# Interface mutations in a minibinder against a DUF2147 domain-containing protein

The target was a DUF2147 domain-containing protein.

Target sequence: MRALSKLLVSLVVLTPLAQAAPPAPAANHPILGIWRLALPELRCVETYRFRGDGTTLVTSKEEISESEYRIPDKPSPKGFYKLEDRIVKDNGKQDCSGEIMEVGTQATNFLRFHPSGALFLMCSDETMEACIGPFERVEGEEA

Starting binder sequence: NEEIKEIFIQYVKQKLSTIDFFKDALEEQPDDEQLQEELKEEIDNLINIVKEAKKISKEKGGDEDLQEILEKFLKEVLDIKDEVFGKR

Here is the predicted structure of the unmutated complex.
Amino acid sequence: MRALSKLLVSLVVLTPLAQAAPPAPAANHPILGIWRLALPELRCVETYRFRGDGTTLVTSKEEISESEYRIPDKPSPKGFYKLEDRIVKDNGKQDCSGEIMEVGTQATNFLRFHPSGALFLMCSDETMEACIGPFERVEGEEA
Amino acid sequence: NEEIKEIFIQYVKQKLSTIDFFKDALEEQPDDEQLQEELKEEIDNLINIVKEAKKISKEKGGDEDLQEILEKFLKEVLDIKDEVFGKR
Repeated sequence: MRALSKLLVSLVVLTPLAQAAPPAPAANHPILGIWRLALPELRCVETYRFRGDGTTLVTSKEEISESEYRIPDKPSPKGFYKLEDRIVKDNGKQDCSGEIMEVGTQATNFLRFHPSGALFLMCSDETMEACIGPFERVEGEEA
Repeated sequence: NEEIKEIFIQYVKQKLSTIDFFKDALEEQPDDEQLQEELKEEIDNLINIVKEAKKISKEKGGDEDLQEILEKFLKEVLDIKDEVFGKR
């Protein structure tokens, strides 16, 4: 039960929320666009939109949430992009796991992109030990 | 026991998905030595994990359904290893 919940979302929560608006990613950043995550064990699909203005829109079952995110323009030497986000809006509905995310929830995840740019894994650290995905690019749009 | 078994099965399925991601990545960048090493390490680790799980399950009275699932996983990972690195 708890392992299924943890496979969907990283869990670190802390600190006061007085944060500046996140800087925009570079215009050609591989994260930009719309991504699909299939969760077959839950018979559910999530959609993740990463916008060039540093915001996201995530749809998970009935839940619709918006976040501010920050991601470096270049990966680490191990090939991971550190993604930091904070939920700024949530419609109060249940996600694929039946849970409701709280506004202000923060997460840190590490992304590893496939060379094609059409897939990535979302991992809990800069290793492959605990990753979810692949996230599949639905339609690439920075445009 | 049933929850622990299901958790382990999901773990193996996710590791197989990760391995498949890297296998496909290596096909596009076959000269990437770091990726070759990462993929090899992930494959070998999963083989050992599944073998150890099979051994433990057998020692505890041998859940036949679990043994069949584990044997299928082991074959799948070994087939991937042969496909990518070749056994010679």

All structures and changes in binding were computed, not measured in the laboratory.

## The target-facing side of helix 1

Trial 1 changed Phe22 to Glu in the starting binder, the initial reference. Phe22, in helix 1, had rested against target Arg112 and Met128. Computed binding went down sharply, and the variant could not be placed reliably on the target. A carboxylate was probably a poor substitute for a ring lying against methionine, even with an arginine nearby.

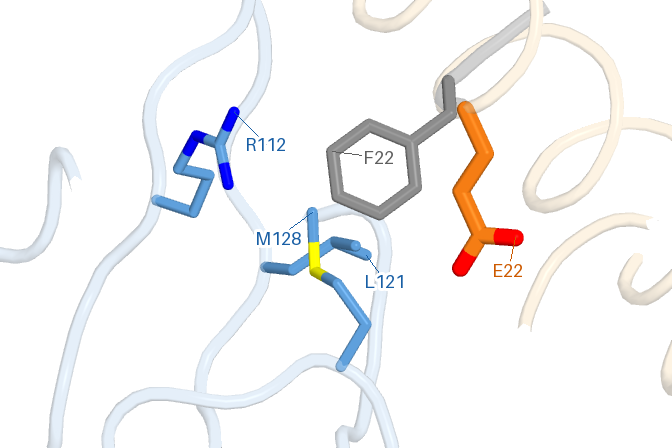
Binder Phe22 to Glu, with the old side chain in gray, the new one in orange, and target Arg112, Leu121 and Met128 in blue. In every panel, a dashed line is a polar contact in that particular model; the text follows the consensus of the predictions, so the two can differ.

Trial 2 combined Ser17 to Gly and Glu28 to Lys in helix 1. Ser17 had hydrogen-bonded to the backbone of target Gly133, and Glu28 had touched target His114. The pair was predicted to impair binding and gave no dependable pose. Glycine lacks the hydroxyl and tends to loosen helices, but the charge reversal may also have contributed.

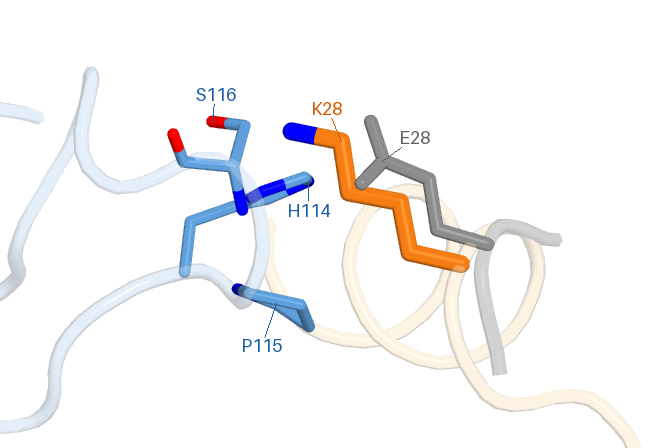
Glu28 to Lys, overlaid on the reference pose near target His114, Pro115 and Ser116.

Trial 3 introduced Glu6 to Tyr, Asp24 to Pro and Glu42 to Gln. Glu6 had no steady partner, Asp24 had hydrogen-bonded to target His114, and Glu42, in helix 2, had lain against target Met128 near Glu129. The variant was predicted to bind worse, and its placement was uncertain. Proline may have cost the hydrogen bond and distorted helix 1, although its effect was not isolated.

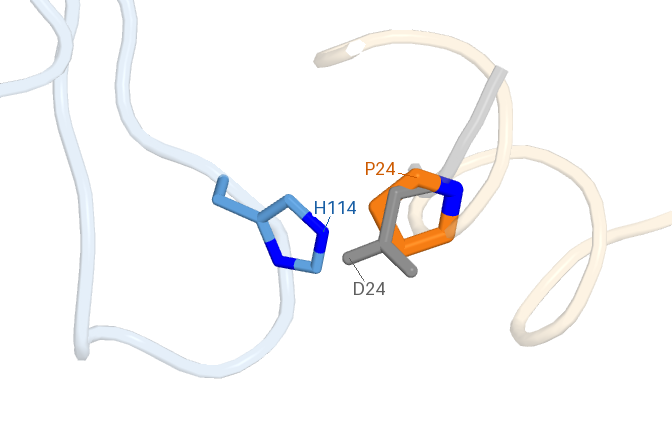
Asp24 to Pro, overlaid on the reference pose beside target His114.

Trial 4 changed Gln10 to Ile, where helix 1 met target Glu41. This was predicted to improve binding, and the variant became the reference. Ile10 kept that contact, while binder Gln14 and Thr18 lost their packing against target Cys131 and Met128, respectively. A nonpolar side chain may have better suited the methylene groups of target Glu41, though the contacts alone did not explain the gain.

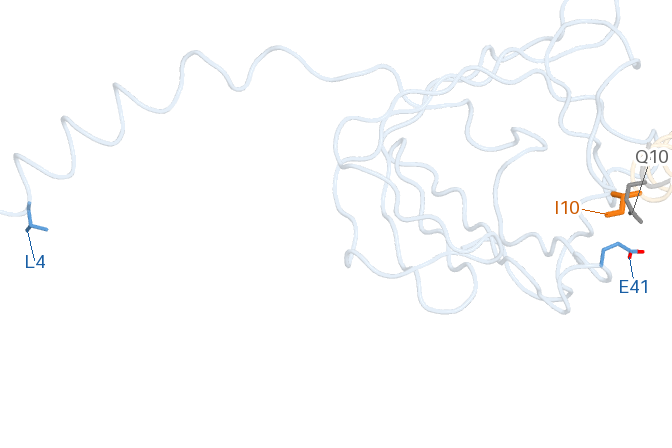
Gln10 to Ile, with target Leu4 and Glu41.

Trial 5 combined Lys15 to Arg, Phe21 to Leu and Phe22 to His. Lys15 had hydrogen-bonded to the backbone of target Glu129. Phe21 had occupied a pocket formed by target Arg112, Phe113, His114, Leu119, Phe120 and Leu121, while Phe22 had covered target Arg112, Leu121 and Met128. The predicted loss was large, with no reliable pose. Replacing both rings with smaller or more polar groups probably weakened the hydrophobic center of the interface.

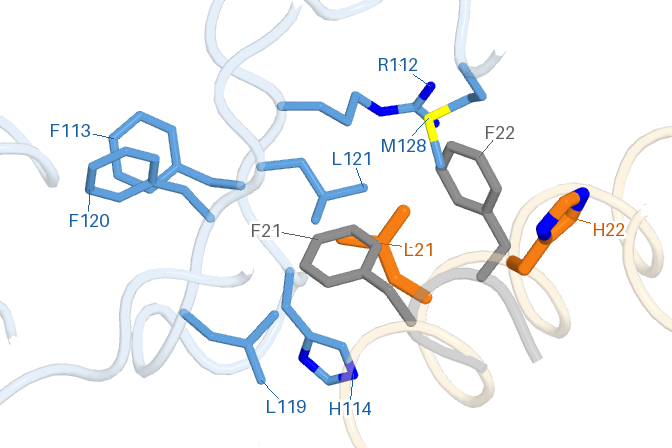
Phe21 to Leu and Phe22 to His, with target residues including Arg112, His114, Leu121 and Met128.

Trial 6 tested Gln14 to Asn at a position that had only grazed target Cys131 and Ile132. Computed binding fell steeply, leaving the complex poorly defined. Such light contacts did not explain the size of the loss, but the shorter amide may have been unable to reach the target backbone.

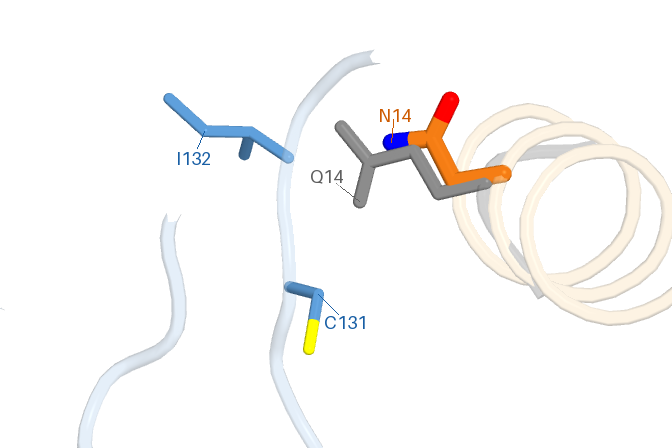
Gln14 to Asn, overlaid on the reference pose near target Cys131 and Ile132.

Trial 7 changed Ile7 to Phe, at a helix 1 position without persistent target contact. The variant was predicted to bind much worse and had no trustworthy pose. No interface contact accounted for this; the larger ring may have disturbed the binder's own packing.

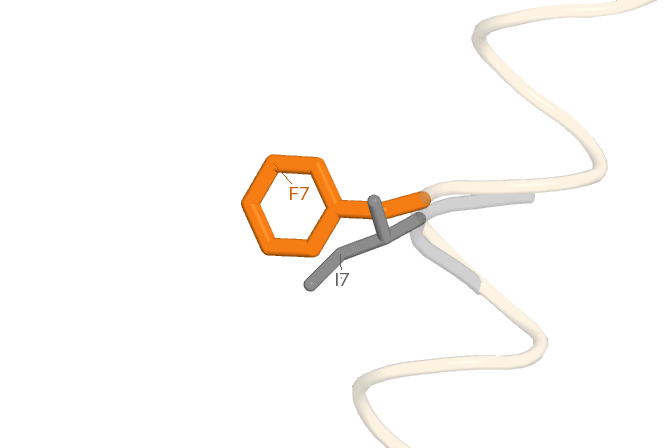
Ile7 to Phe, overlaid on the reference pose, with no target residue close enough to draw.

## Around target Pro115 and the neighboring pocket

Trial 8 paired Glu3 to Arg with Ala25 to Pro. Glu3 had no steady target contact, whereas Ala25, late in helix 1, had touched target Pro115 and hydrogen-bonded through its backbone to target His114. Computed binding went up substantially, and both mutations entered the reference.

Arg3 found no lasting partner, and Pro25 retained the Pro115 contact without the hydrogen bond. Binder Gln14 now packed against target Cys131 and Ile132, and binder Thr18 regained target Met128. Binder Glu28 and Gln29 lost contact with target His114 and Pro115, respectively. Proline may have reshaped the helix end and seated its middle better, but a contribution from Arg3 could not be excluded.

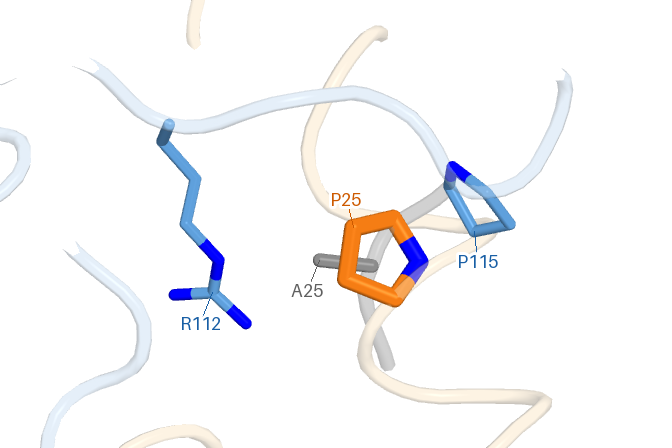
Ala25 to Pro near target Arg112 and Pro115, with the earlier binder overlaid on the new pose.

Trial 9 made the mutations Thr18 to Phe and Pro25 to Glu. Thr18 had sat among target Leu121, Met128 and Cys131, and Pro25 against target Pro115. A large predicted loss followed, and no pose could be trusted. The ring was plausibly too bulky for the threonine's space, and removing the proline may have added to the cost.

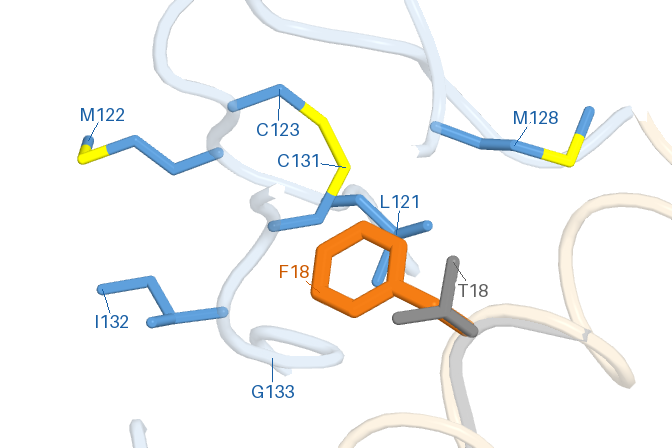
Thr18 to Phe, overlaid on the reference pose among target residues including Leu121, Met128 and Cys131.

Trial 10 combined binder Lys15 to Tyr, Phe21 to Gly and Leu39 to Phe. Lys15 had bonded to the backbone of target Glu129, Phe21 had filled the pocket, and Leu39 had reached target Met128 from helix 2. The set was predicted to impair binding severely, with no clear placement. Emptying the pocket was a likely cause, though not separable from the other mutations.

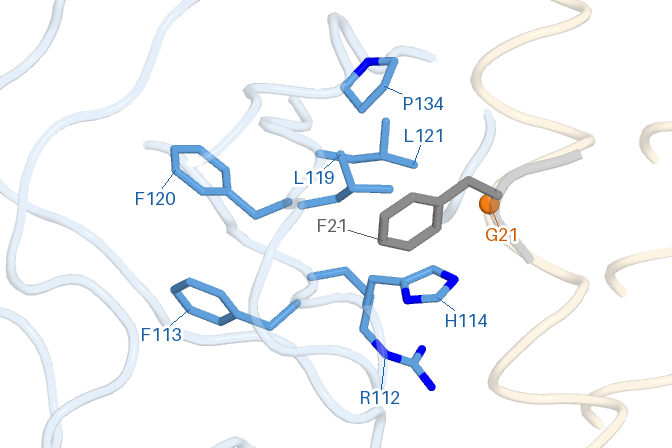
Phe21 to Gly, overlaid on the reference pose with target residues including Arg112, Phe113, Leu119 and Leu121.

Trial 11 introduced Phe21 to His, Glu28 to Asp and Leu35 to Met. Phe21 had lain in the pocket, Glu28 had touched target Pro115, and Leu35 had brushed target Arg112 and Met128. Computed binding dropped far below the reference, and the new contacts were uncertain. If histidine was responsible, the pocket probably needed a larger, less polar ring.

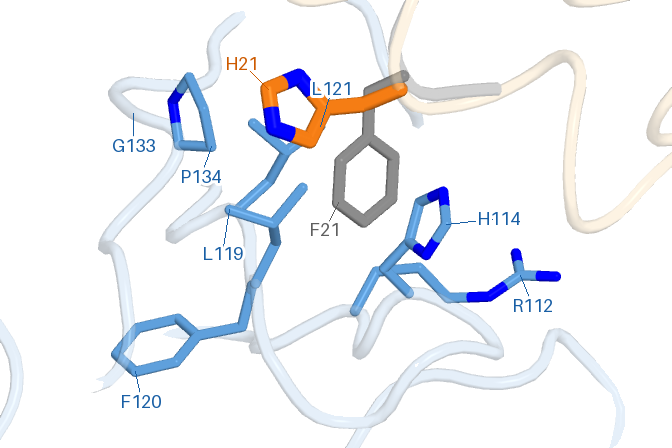
Phe21 to His, overlaid on the reference pose with target residues including His114, Leu119 and Leu121.

## Contacts from both helices around target Met128

Trial 12 combined Phe22 to Pro, Leu35 to Phe and Glu42 to Asp. All three original residues had bordered target Met128, Leu35 only loosely, and Phe22 had also met target Arg112 and Leu121. The variant was predicted to bind far worse and could not be positioned with confidence. Proline at position 22 probably both removed hydrophobic packing and bent helix 1, though the other mutations may have mattered.

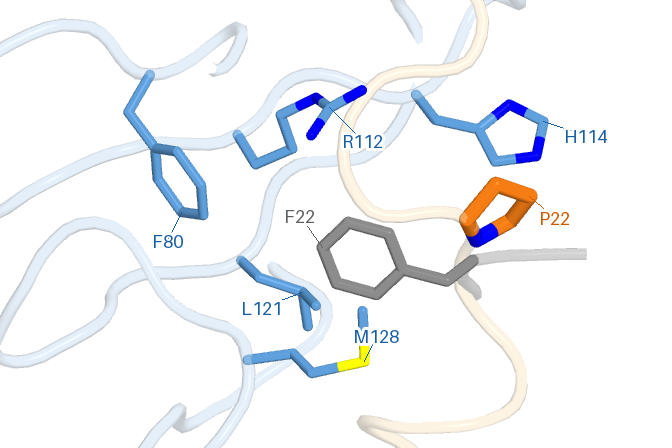
Phe22 to Pro, overlaid on the reference pose with target residues including Arg112, Leu121 and Met128.

Trial 13 paired Ile10 to Glu with Glu42 to Arg. Ile10 had contacted target Glu41, while Glu42 had touched target Met128 close to the like charge of target Glu129. The result was a large predicted loss. Arg42 nevertheless formed a salt bridge with target Glu129, and binder Leu35 gained packing against target Met128, while binder Asp24 lost target Pro115. Glu10 remained against target Glu41, so repulsion between those acids may have outweighed the new bridge.

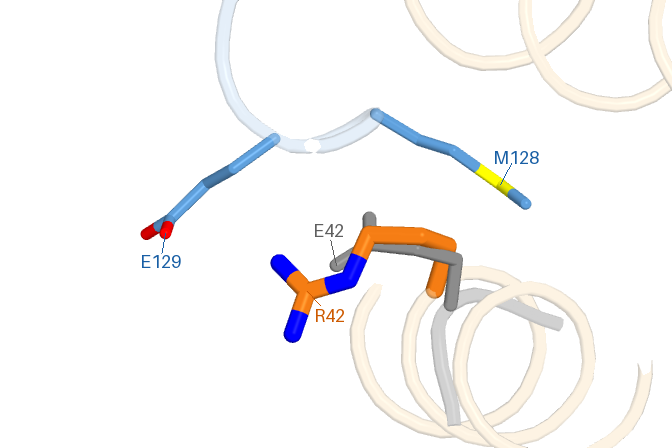
Glu42 to Arg, with target Met128 and Glu129.

Trial 14 changed Glu38 to Asp, shortening a helix 2 side chain that had leaned on target Met128. Computed binding was essentially unchanged, and the reference was retained. Asp38 scarcely reached the methionine, suggesting that this contact contributed little.

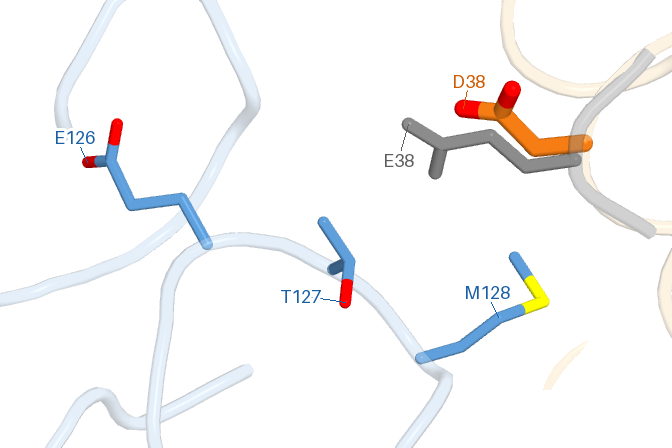
Glu38 to Asp, with target Glu126, Thr127 and Met128.

Trial 15 combined Gln14 to Asn with Glu42 to Ala. Gln14 had packed against target Cys131 and Ile132 and hydrogen-bonded to the backbone of target Gly133; Glu42 had adjoined target Met128 and Glu129. Computed binding went down.

Asn14 lost the hydrogen bond and only skimmed target Met1, Cys131 and Ile132, while Ala42 still touched target Met128. Binder Lys15 gained a salt bridge to target Glu129, and binder Asp24 lost target Pro115. Together with trial 6, this suggested that position 14 needed the reach of glutamine.

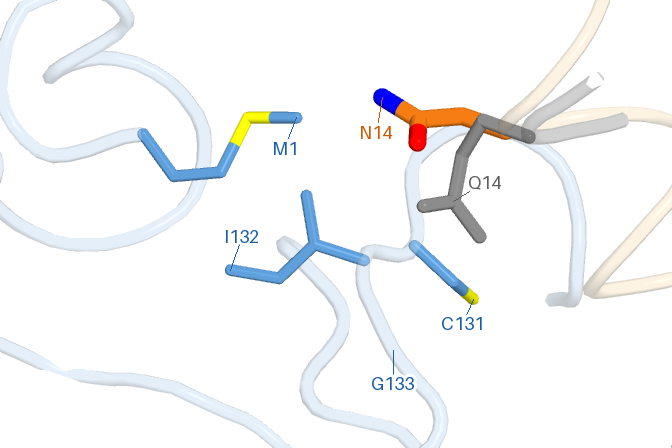
Gln14 to Asn, with target Met1, Cys131, Ile132 and Gly133.

Trial 16 introduced Phe22 to Met, Glu38 to Arg and Glu42 to Asp, at three positions that had packed around target Met128. The combination was predicted to impair binding greatly and yielded no reliable complex. A flexible methionine may not have replaced the flat ring, although the helix 2 mutations could also have been responsible.

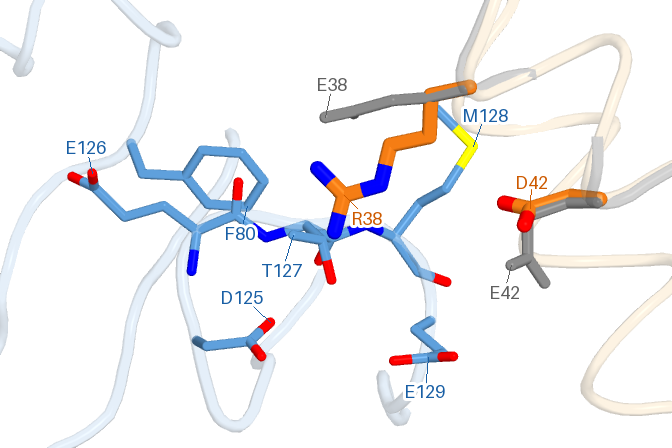
Glu38 to Arg and Glu42 to Asp, overlaid on the reference pose near target Phe80 and Asp125 through Glu129.

## The pocket and the edge at target Glu41

Trial 17 tested Phe21 to Ile alone, in the pocket bounded by target Arg112 through His114 and Leu119 through Leu121. The variant was predicted to bind much worse, and its pose was unresolved. Hydrophobicity alone was evidently insufficient, and the site probably depended on the size and flat shape of phenylalanine.

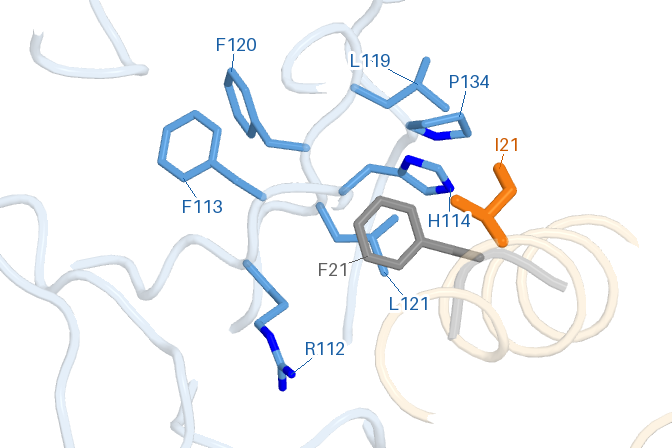
Phe21 to Ile, overlaid on the reference pose with target residues including Arg112, His114, Leu119 and Leu121.

Trial 18 combined binder Ile10 to Met, Lys13 to Arg and Glu41 to Ser. Ile10 had touched target Glu41, and Lys13 had formed a salt bridge with it; the binder's own Glu41, in helix 2, had no steady target contact. There was a predicted gain, and the variant became the reference.

Met10 reached both Glu41 and Leu42 of the target. Binder Arg13 packed against target Glu41 without the salt bridge, joined by binder Ile9, while Ser41 made no lasting contact. Binder Gln14 lost its packing against target Cys131, and binder Ser17 its hydrogen bond to target Gly133. Broader packing at this edge may have explained the gain, but no single mutation could be credited.

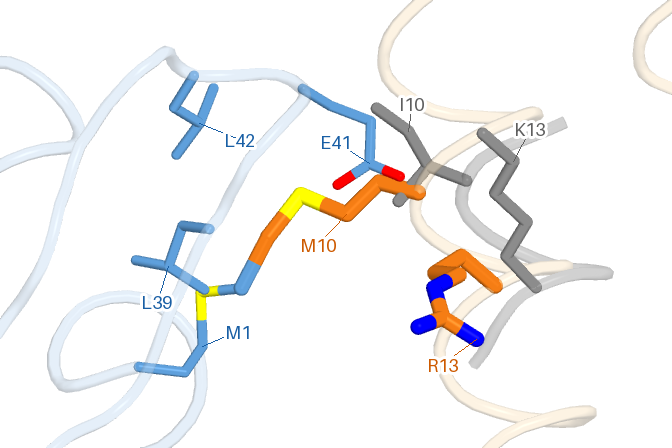
Ile10 to Met and Lys13 to Arg, with target Met1, Leu39, Glu41 and Leu42.

## The interface as a whole

The trial 18 variant was the best design, with a confidently modelled interface, and was predicted to bind far better than the starting binder. It carried Glu3 to Arg, Gln10 to Met, Lys13 to Arg, Ala25 to Pro and Glu41 to Ser.

Final binder sequence: NERIKEIFIMYVRQKLSTIDFFKDPLEEQPDDEQLQEELKSEIDNLINIVKEAKKISKEKGGDEDLQEILEKFLKEVLDIKDEVFGKR

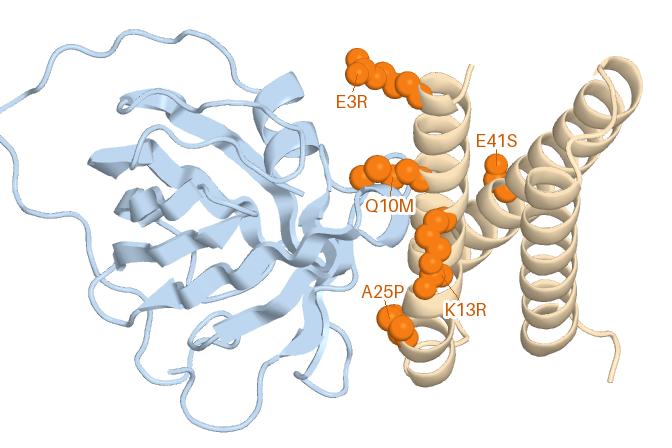
The final complex, with the target in pale blue, the binder in pale orange and side chains that differ from the start as orange spheres.

The predictions favored an interface carried by binder helix 1, with Phe21 in the pocket and Phe22 over target Arg112, Leu121 and Met128. Beside these rings, they favored glutamine at position 14, long enough to reach the target backbone, and a nonpolar isoleucine or methionine at position 10 against target Glu41. Support for a compact threonine at 18, proline at 25 and arginine at 3 and 13 came only from combined mutations. Helix 2 added packing around target Met128 and tolerated a shorter acid at position 38.

The predictions argued against replacing either central phenylalanine, shortening Gln14 or putting a bulky ring at position 7. With less certainty, they disfavored an acid at 10, glycine at 17, a large side chain at 18 and proline at 22 or 24. Overall, well-fitted nonpolar packing appeared to matter more for predicted binding to this target than added salt bridges.